# Reading a Basic, Aromatic Site: A Minibinder Against a Pseudouridine Synthase

## The tryptophan and its charged neighbours

The feature that caught the eye first at this site was a tryptophan on a strand, a broad aromatic surface with lysines and arginines around it. It belonged to the target, an alphaproteobacterial tRNA pseudouridine32 synthase/23S rRNA pseudouridine746 synthase, possibly shown here as a single domain. Enzymes of this family convert uridines in RNA to pseudouridine.

The target sequence was: MSDAGPTFTPATLRARILHEDADVFIIDKPAGLAVHKAGRITDHLDLYLPFLAEGDGTPPRLAHRLDRDTAGCLVLGRSLWALKRLGDMFAAGHVEKTYWAVSEGIPEEAEGIIDFPLLKLLIPGAWNIVTHPTGQPAVTQYRVLGTGNGRAWLELRPRTGRTHQLRVHSAAIGCPLVGEPYYGPVRVPPGNLHLLARSVTFTMAFDREPVTALAPPPPHMRNALAACGWTDPSGT

The binder was a 77-residue minibinder of three helices, and the starting design was: MVDFSSFEAVEEFYKDFRDKLDKILEENDQKSIPPEVFIKKAGELLKEKYKELTSNISEDRANDIMDDLWDILEDYF

Co-folded model of the target and the binder:
């Protein structure tokens, strides 16, 4: 039996701020938290954004999305100007995004480009995403940062933002992500996906300093990362 | 004509999509909707939204917004 109270208080949400300036917040979204209400989902990030309101009482708003099971850097805009600017930058590919993942299996090459097009399918009773030559262009750069126990710690740099791109691309090279419920060779329960929006970098205006934020690995990924050579900085 | 360069207009577009998905669930009133019925209706809605987008913006931008709609749809499963 679980009786989950609210996911955040004002203090616990503020503890997840990775970056704050006049235009943006960047927060460390926990895995398993949806960003909006959807169907039966009633506990979602949007409920808590008012805790970040200051001065004028205007809460920040989402500039982009992360999947429910993806942890890490999530960018919020603090004004309509910031939101439009961020939206334009995301659309133009001017926001540098780096993900960390742990894969089952180790890629044959220590680095590479995965550029299989992705095709969205609706079939009776389900939906799916596959690689297919007629799909939409999708490009992921990857680099192996470490290995252990038949797994790889991957740096993933998407150059496009197709739905589930990193998950489908990793599976397509024979290296499905640990905890992947759908695209791997066996079905596993959701909620353990080893995918982290590790860092984001962008510049809001030509006369501004670049903004960079790093999200730490969530608890469920740490053992697998450590087995691949990651050293928890808290030991330094 | 909808101005998809406006943050508020795009957010309204996402909200409209969510509201229509919620209405599909409500129309089955107190019953579990069969997955094939929900997927069929959601698919029809996705096609409608794609048509609206490509009437107003470039195909590349429309496909990016459609990826967001697919992300939204996933939360309903």
């Amino acid at each position: 039996m679980s009786d989950a109270g609210p996911t955040f208080t004002p203090a616990t949400l503020r503890a997840r701020i990775l970056h704050e300036d006049a235009d943006v917040f960047i927060i460390d979204k926990p895995a398993g938290l949806a960003v909006h209400k959807a169907g039966r989902i009633t506990d979602h990030l949007d409920l808590y954004l008012p805790f970040l309101a200051e001065g004028d009482g205007t809460p920040p708003r989402l500039a982009h999305r992360l999947d429910r099971d993806t942890a890490g850097c999530l960018v919020l805009g603090r004004s309509l100007w910031a939101l439009k600017r961020l939206g334009d930058m995301f659309a133009a590919g001017h926001v540098e995004k780096t993900y960390w993942a742990v894969s089952e299996g180790i890629p044959e090459e220590a680095e590479g480009i995965i550029d299989f097009p992705l095709l969205k399918l609706l079939i009776p009773g389900a939906w799916n995403i596959v690689t297919h030559p007629t799909g939409q262009p999708a490009v992921t750069q990857y680099r192996v940062l470490g290995t252990g126990n038949g797994r790889a710690w991957l740096e993933l740099r998407p150059r496009t933002g197709r739905t589930h791109q990193l998950r489908v691309h990793s599976a397509a090279i024979g290296c499905p992500l640990v905890g992947e419920p759908y695209y791997g060779p066996v079905r596993v329960p959701p909620g353990n996906l080893h995918l982290l929006a590790r860092s984001v970098t962008f510049t809001m205006a030509f006369d501004r300093e670049p903004v960079t934020a790093l999200a730490p690995p969530p608890p469920h990924m740490r053992n697998a990362l450590a087995a691949c050579g990651w050293t928890d900085p808290s030991g330094t | 004509m909808v101005d998809f360069s406006s943050f508020e207009a795009v957010e309204e577009f996402y909200k409209d999509f969510r509201d229509k998905l919620d209405k599909i669930l409500e129309e089955n009133d107190q019953k579990s909707i069969p997955p094939e019925v929900f997927i069929k209706k959601a698919g029809e809605l996705l096609k409608e939204k794609y048509k609206e987008l490509t009437s107003n913006i470039s195909e590349d931008r429309a496909n990016d917004i459609m990826d967001d709609l697919w992300d939204i749809l996933e939360d309903y499963f």

Nothing here was measured in the laboratory: the structures and the effects on binding were all computational predictions.

That tryptophan was the target's Trp127. In the starting model, the binder's helix 3 ran past it, with Trp70, Glu74 and the terminal Phe77 all touching it. Nearby, the binder's Asp67 formed salt bridges with the target's Lys120 and Arg162, while its Asp64 formed another with Arg162. Helix 1 supplied Phe7 and Glu8 around the target's Arg61, and helix 2 placed Ile39 against Leu122, Gly125 and Ala126. Each candidate below was compared with the current lead, which at first was this starting design.

## Helix 3 near Arg65, and the helix 2 edge

The first candidate was p.Asp60Glu + p.Asp75Glu. Computed against the current lead, it was negative for binding, so the lead stayed. Residue 60, on helix 3, had no steady target contact before or after. Asp75, near the end of the same helix, had rested on the target's Ile41 and formed a salt bridge with Arg65. As glutamate it lay against Ala38 instead, and its backbone hydrogen-bonded to Arg68. Elsewhere, the binder's Arg18 gained a hydrogen bond to His36. The lost salt bridge was a plausible reason for the result, but two mutations had been made at once.

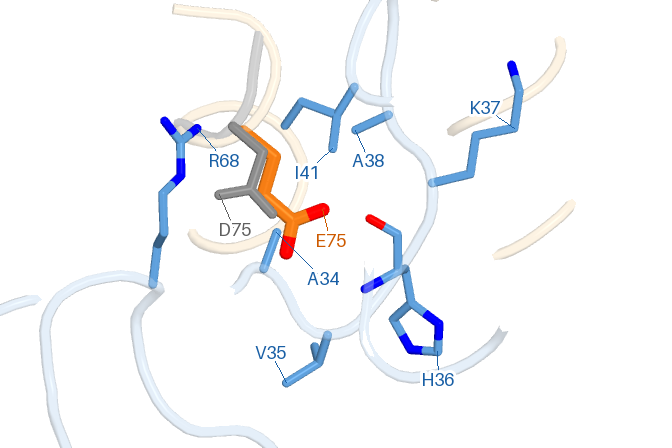
Close-up of p.Asp75Glu, with the old side chain in gray, the new one in orange and target residues including Ala38, Ile41 and Arg68 in blue. Here and below, any dashes link polar atoms that lie close in one sampled model; the text counts only contacts that most of the models share.

Next came p.Ile39Val + p.Asp75Glu. This variant was predicted to bind the target worse, and the lead was unchanged. On helix 2, Ile39 had touched Leu122, Gly125 and Ala126; the smaller valine touched Leu122 and Ile123. Glu75 again lost Arg65 and sat against Ala38. Either change might have mattered, and this pair could not separate them.

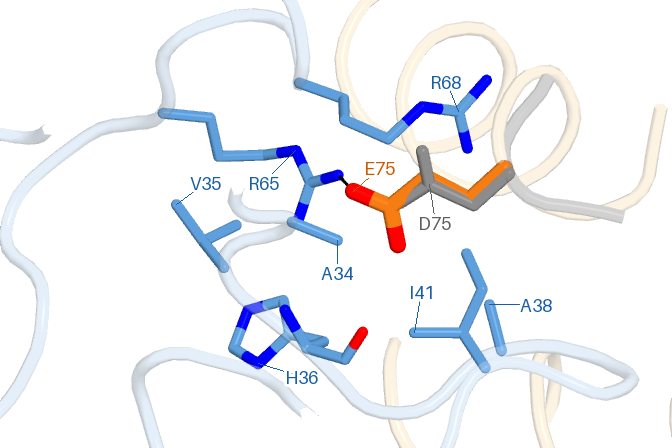
Close-up of p.Asp75Glu in the paired candidate, with target residues including Ala38, Ile41 and Arg65.

The candidate after that was p.Glu36Asp + p.Asp68Ala. It seems that this pair, when placed in the current lead, was inconsequential for predicted binding, and it was not carried forward. Glu36, on helix 2, had only grazed the target's Pro124 and Gly125, and the shorter aspartate settled on Pro124. On helix 3, residue 68 had a marginal contact with Arg65 both as aspartate and as alanine. With so little contact at stake in either place, a small effect was unsurprising.

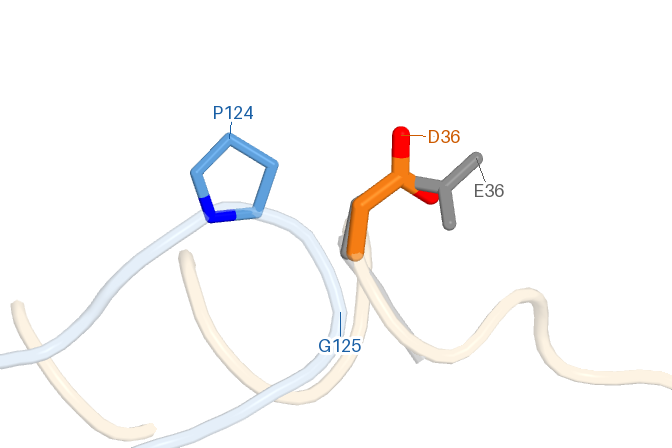
Close-up of p.Glu36Asp beside the target's Pro124 and Gly125.

Then p.Lys51Ser, on helix 2: computed against the current lead, it was flat for binding, and the lead stayed. Neither lysine nor serine had a steady target contact. The backbone of the binder's Phe77 did pick up a hydrogen bond to Arg68, with no predicted benefit overall. The simplest inference was that this position lay outside the working interface.

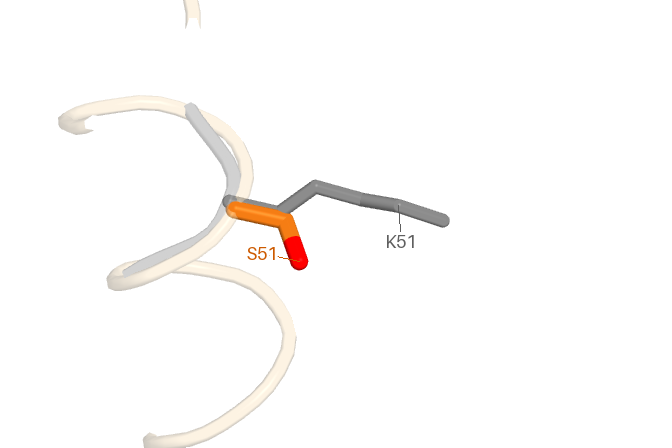
Close-up of p.Lys51Ser, where no target residue is close enough to be drawn.

The next candidate was p.Asp75Glu by itself. The variant was predicted to bind the target worse, so the lead held. This was the informative version, because nothing else had changed. Glutamate kept Ile41 and added Ala38, but the salt bridge with Arg65 was gone. Both side chains carry a negative charge and differ by one carbon in length, so the inference was that the longer one placed its charge less well here.

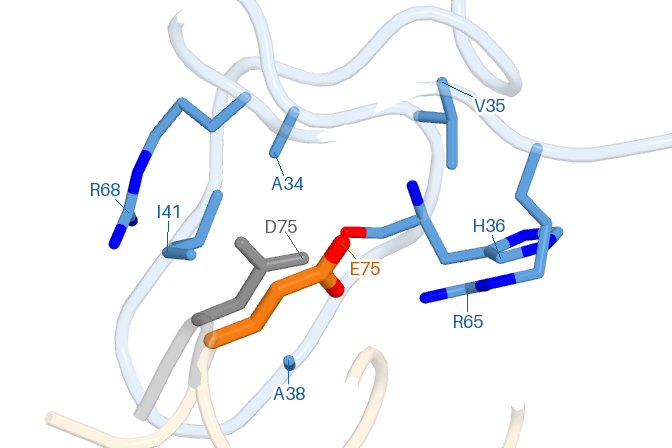
Close-up of p.Asp75Glu as a single mutation, with target residues including Ala38, Ile41 and Arg65.

## The Lys120 and Arg162 pocket, and the helix 1 edge

Now to the middle of helix 3, with p.Asp67Asn. It seems that this mutation, when placed in the current lead, was strongly unfavorable to predicted binding, and it was dropped. The binder's Asp67 had bridged Lys120 and Arg162 and hydrogen-bonded with Thr163. The model gave no trustworthy placement for the asparagine, so its new contacts could not be read. Asparagine is close to aspartate in size but uncharged, which pointed to the lost negative charge.

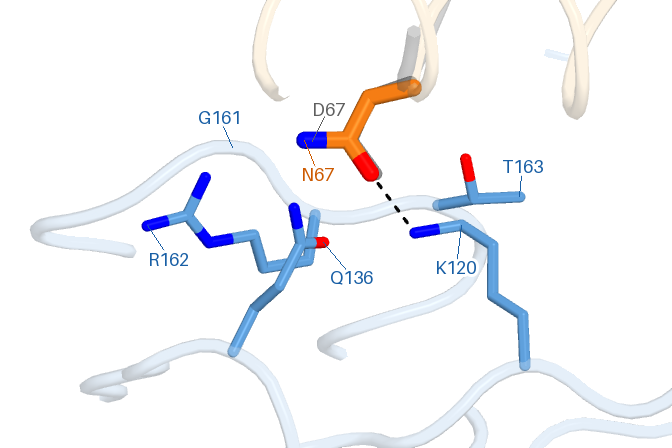
Close-up of p.Asp67Asn, with target residues including Lys120, Arg162 and Thr163.

The next candidate was p.Glu8Gln + p.Trp70Asn. Computed against the current lead, it was strongly negative for binding, and the lead stayed. Glu8, on helix 1, had paired with the target's Arg61 and rested on Leu80. Trp70, on helix 3, had covered Lys120, Leu122, Trp127 and Thr163. Neither replacement was placed reliably. One mutation removed a charge and the other a large aromatic surface, and the blame could not be divided between them.

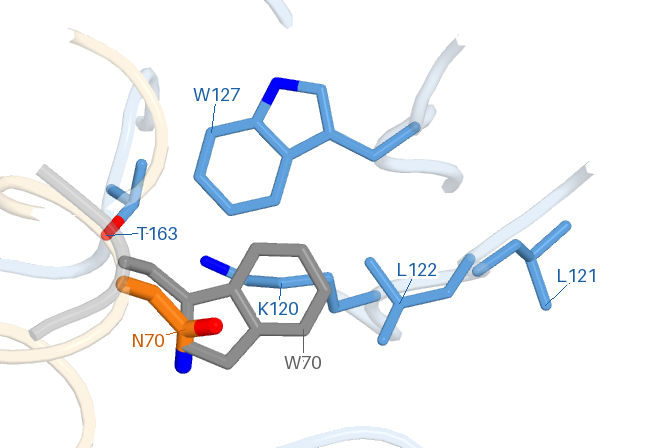
Close-up of p.Trp70Asn, with target residues including Lys120, Leu122, Trp127 and Thr163.

On helix 1, the candidate was p.Phe7Ala + p.Arg18Tyr. This variant was predicted to bind the target worse, and it was not kept. Phe7 had packed against Arg61 and Leu83, and alanine reached neither. Tyr18 stayed on His36, as the arginine had, and added a hydrogen bond to Arg65, while the binder's Glu11 gained a salt bridge with Arg61. Those gains did not make up the deficit. The missing phenylalanine surface was a reasonable suspect, though not an isolated one.

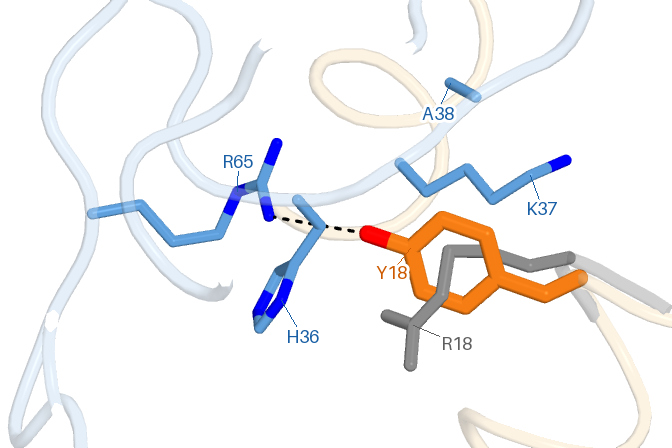
Close-up of p.Arg18Tyr, with target residues including His36 and Arg65.

Back in the basic pocket came p.Asp67Tyr. It seems that this mutation, when placed in the current lead, was strongly unfavorable to predicted binding, and the lead was retained. The same salt bridges and Thr163 hydrogen bonds were at stake, and the tyrosine had no dependable modelled position. Tyrosine is bulkier than aspartate and normally uncharged, so it could not replace the charge pairing.

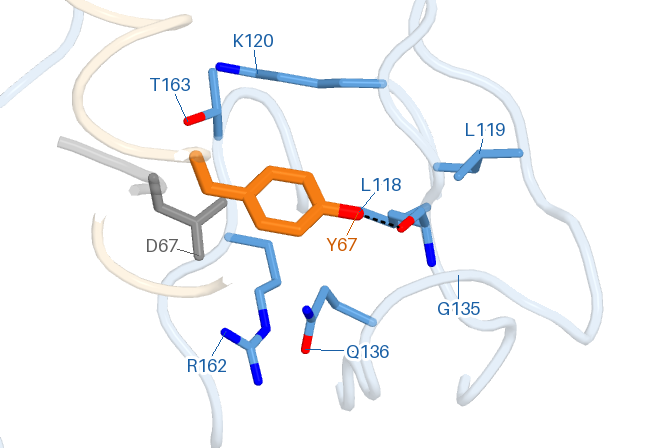
Close-up of p.Asp67Tyr, with target residues including Lys120, Arg162 and Thr163.

One turn or so further along the helix was p.Glu74Arg. Computed against the current lead, it was strongly negative for binding, and the lead did not change. Glu74 had touched Trp127, hydrogen-bonded to His164 and paired with Arg167, despite sitting near the target's own Asp67. The arginine's position was too uncertain to interpret. Reversing the charge beside Arg167 probably turned attraction into repulsion.

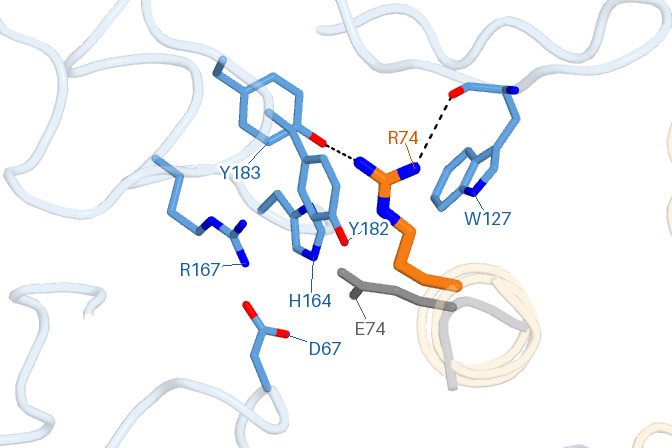
Close-up of p.Glu74Arg, with target residues including Trp127, His164 and Arg167.

Position 67 was then tried as p.Asp67Trp. The variant was predicted to bind the target far worse, and the starting design remained the lead. Tryptophan, like the other replacements here, carried no negative charge for Lys120 and Arg162, and its placement was likewise unreliable. Asparagine, tyrosine and tryptophan differ greatly in size, so the shared loss of charge was the most economical inference.

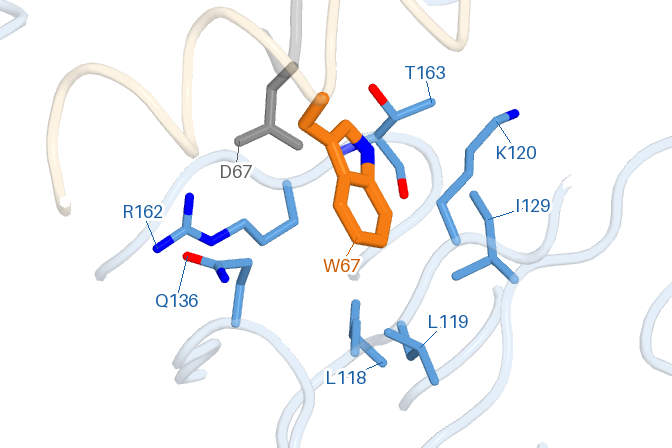
Close-up of p.Asp67Trp, with target residues including Lys120, Arg162 and Thr163.

## Around Trp127

The next candidate was p.Ile39Val + p.Asp71Ser. It seems that this pair, when placed in the current lead, was favorable to predicted binding, and it became the new lead. Val39 kept all three of isoleucine's contacts: Leu122, Gly125 and Ala126. On helix 3, the binder's Asp71 had sat close to the target's Asp67, two negative charges facing each other; Ser71 made only slight contact with that residue and Thr163. Relief of repulsion was an attractive explanation, but the pair was never split.

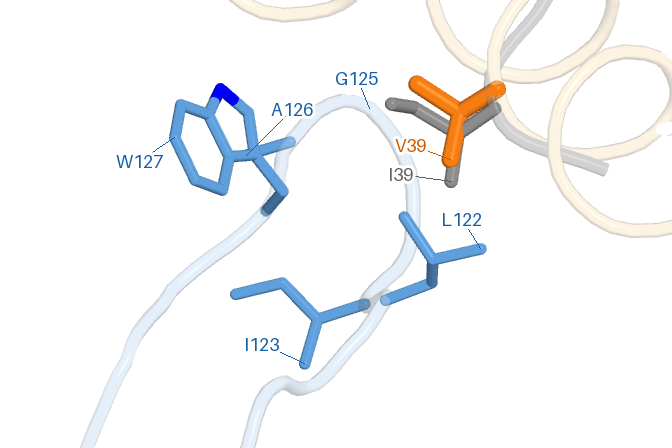
Close-up of p.Ile39Val, with target residues including Leu122, Gly125, Ala126 and Trp127.

On that new lead came p.Trp70Tyr + p.Glu74Gln. Computed against it, the candidate was flat for binding and was not carried forward. Tyr70 kept Lys120, Trp127 and Thr163 but lost Leu122. Gln74 stayed on Trp127 and His164, losing the hydrogen bond to His164 along with the awkward proximity to the target's Asp67. Tyrosine preserved an aromatic ring, which may have helped, although compensation between the two mutations could not be excluded.

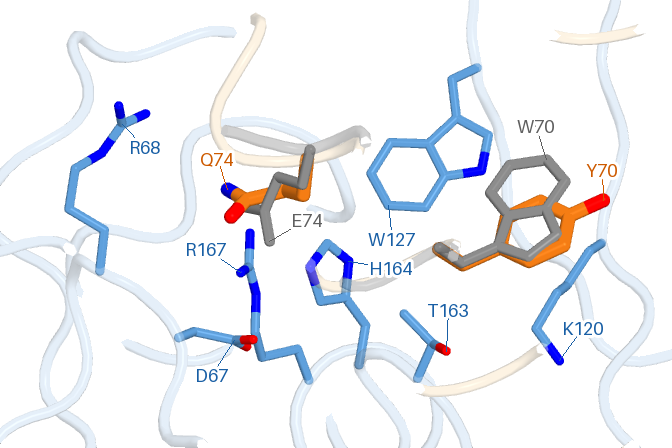
Close-up of p.Trp70Tyr and p.Glu74Gln, with target residues including Lys120, Trp127, Thr163 and His164.

At the binder's last residue, the candidate was p.Phe77Arg. This variant was predicted to bind the target better, and it became the current lead. Phe77 had simply packed on Trp127. Arg77 still did so, touched Tyr182 as well, and its side chain hydrogen-bonded to the backbone of Trp127. Elsewhere, the binder's Asp22 gained a salt bridge with Lys37, and Phe38 reached Trp127, while Glu74 lost its hydrogen bond to His164. A side chain that combined packing with polarity seemed to suit this spot.

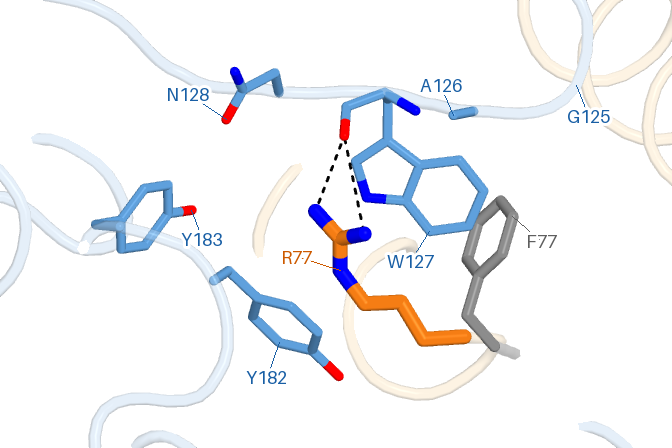
Close-up of p.Phe77Arg, with target residues including Trp127 and Tyr182.

The same position was then tested as p.Arg77Trp. It seems that this mutation, when placed in the current lead, was unfavorable to predicted binding, so Arg77 stayed. Trp77 packed on Gly125 and Trp127 but lost Tyr182 and the hydrogen bond to the Trp127 backbone. The binder's Asp22 also lost its contacts with Lys37 and Gly39. Aromatic surface alone apparently did not replace what arginine offered.

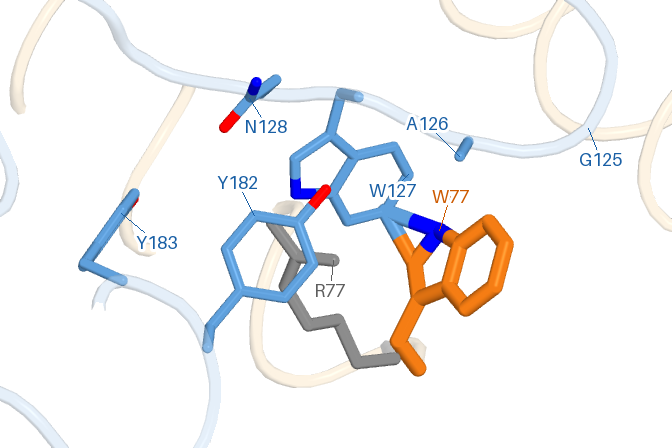
Close-up of p.Arg77Trp, with target residues including Gly125, Trp127 and Tyr182.

The overall best was therefore the starting design carrying p.Ile39Val + p.Asp71Ser + p.Phe77Arg, predicted to bind far better than the start.

The final sequence was: MVDFSSFEAVEEFYKDFRDKLDKILEENDQKSIPPEVFVKKAGELLKEKYKELTSNISEDRANDIMDDLWSILEDYR

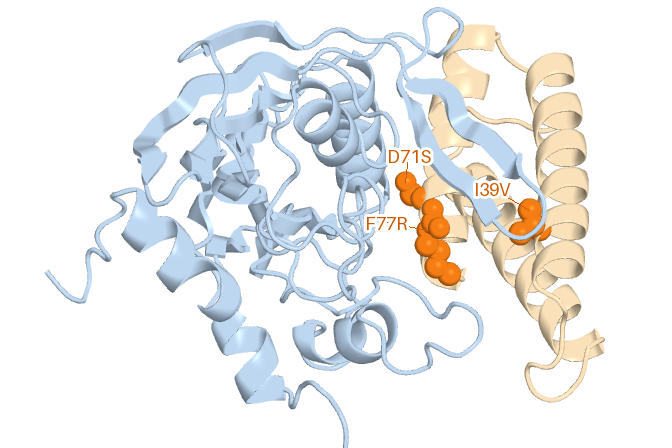
The whole final complex, with the target in pale blue, the binder in pale orange and the side chains that differ from the start as orange spheres.

## What this target wanted from a binder

The predictions most clearly favored a negative charge at binder position 67, facing Lys120 and Arg162; aspartate was the only residue there that held up, and glutamate was not tried. Position 74 did not tolerate a positive charge, while neutral glutamine passed alongside p.Trp70Tyr. At position 77, arginine was favored over phenylalanine and tryptophan, joining contact with Trp127 to a hydrogen bond.

Position 75 favored aspartate over glutamate in the starting design, though the final model showed no clear contact there. An aromatic residue at 70 and phenylalanine at 7 looked worth keeping, but both were tested only in company. Valine at 39 and serine at 71 worked as a pair, with their shares unknown. The things to avoid were losing the charge opposite Lys120 and Arg162, placing positive charge near Arg167 and, more tentatively, crowding the target's Asp67 with another acid.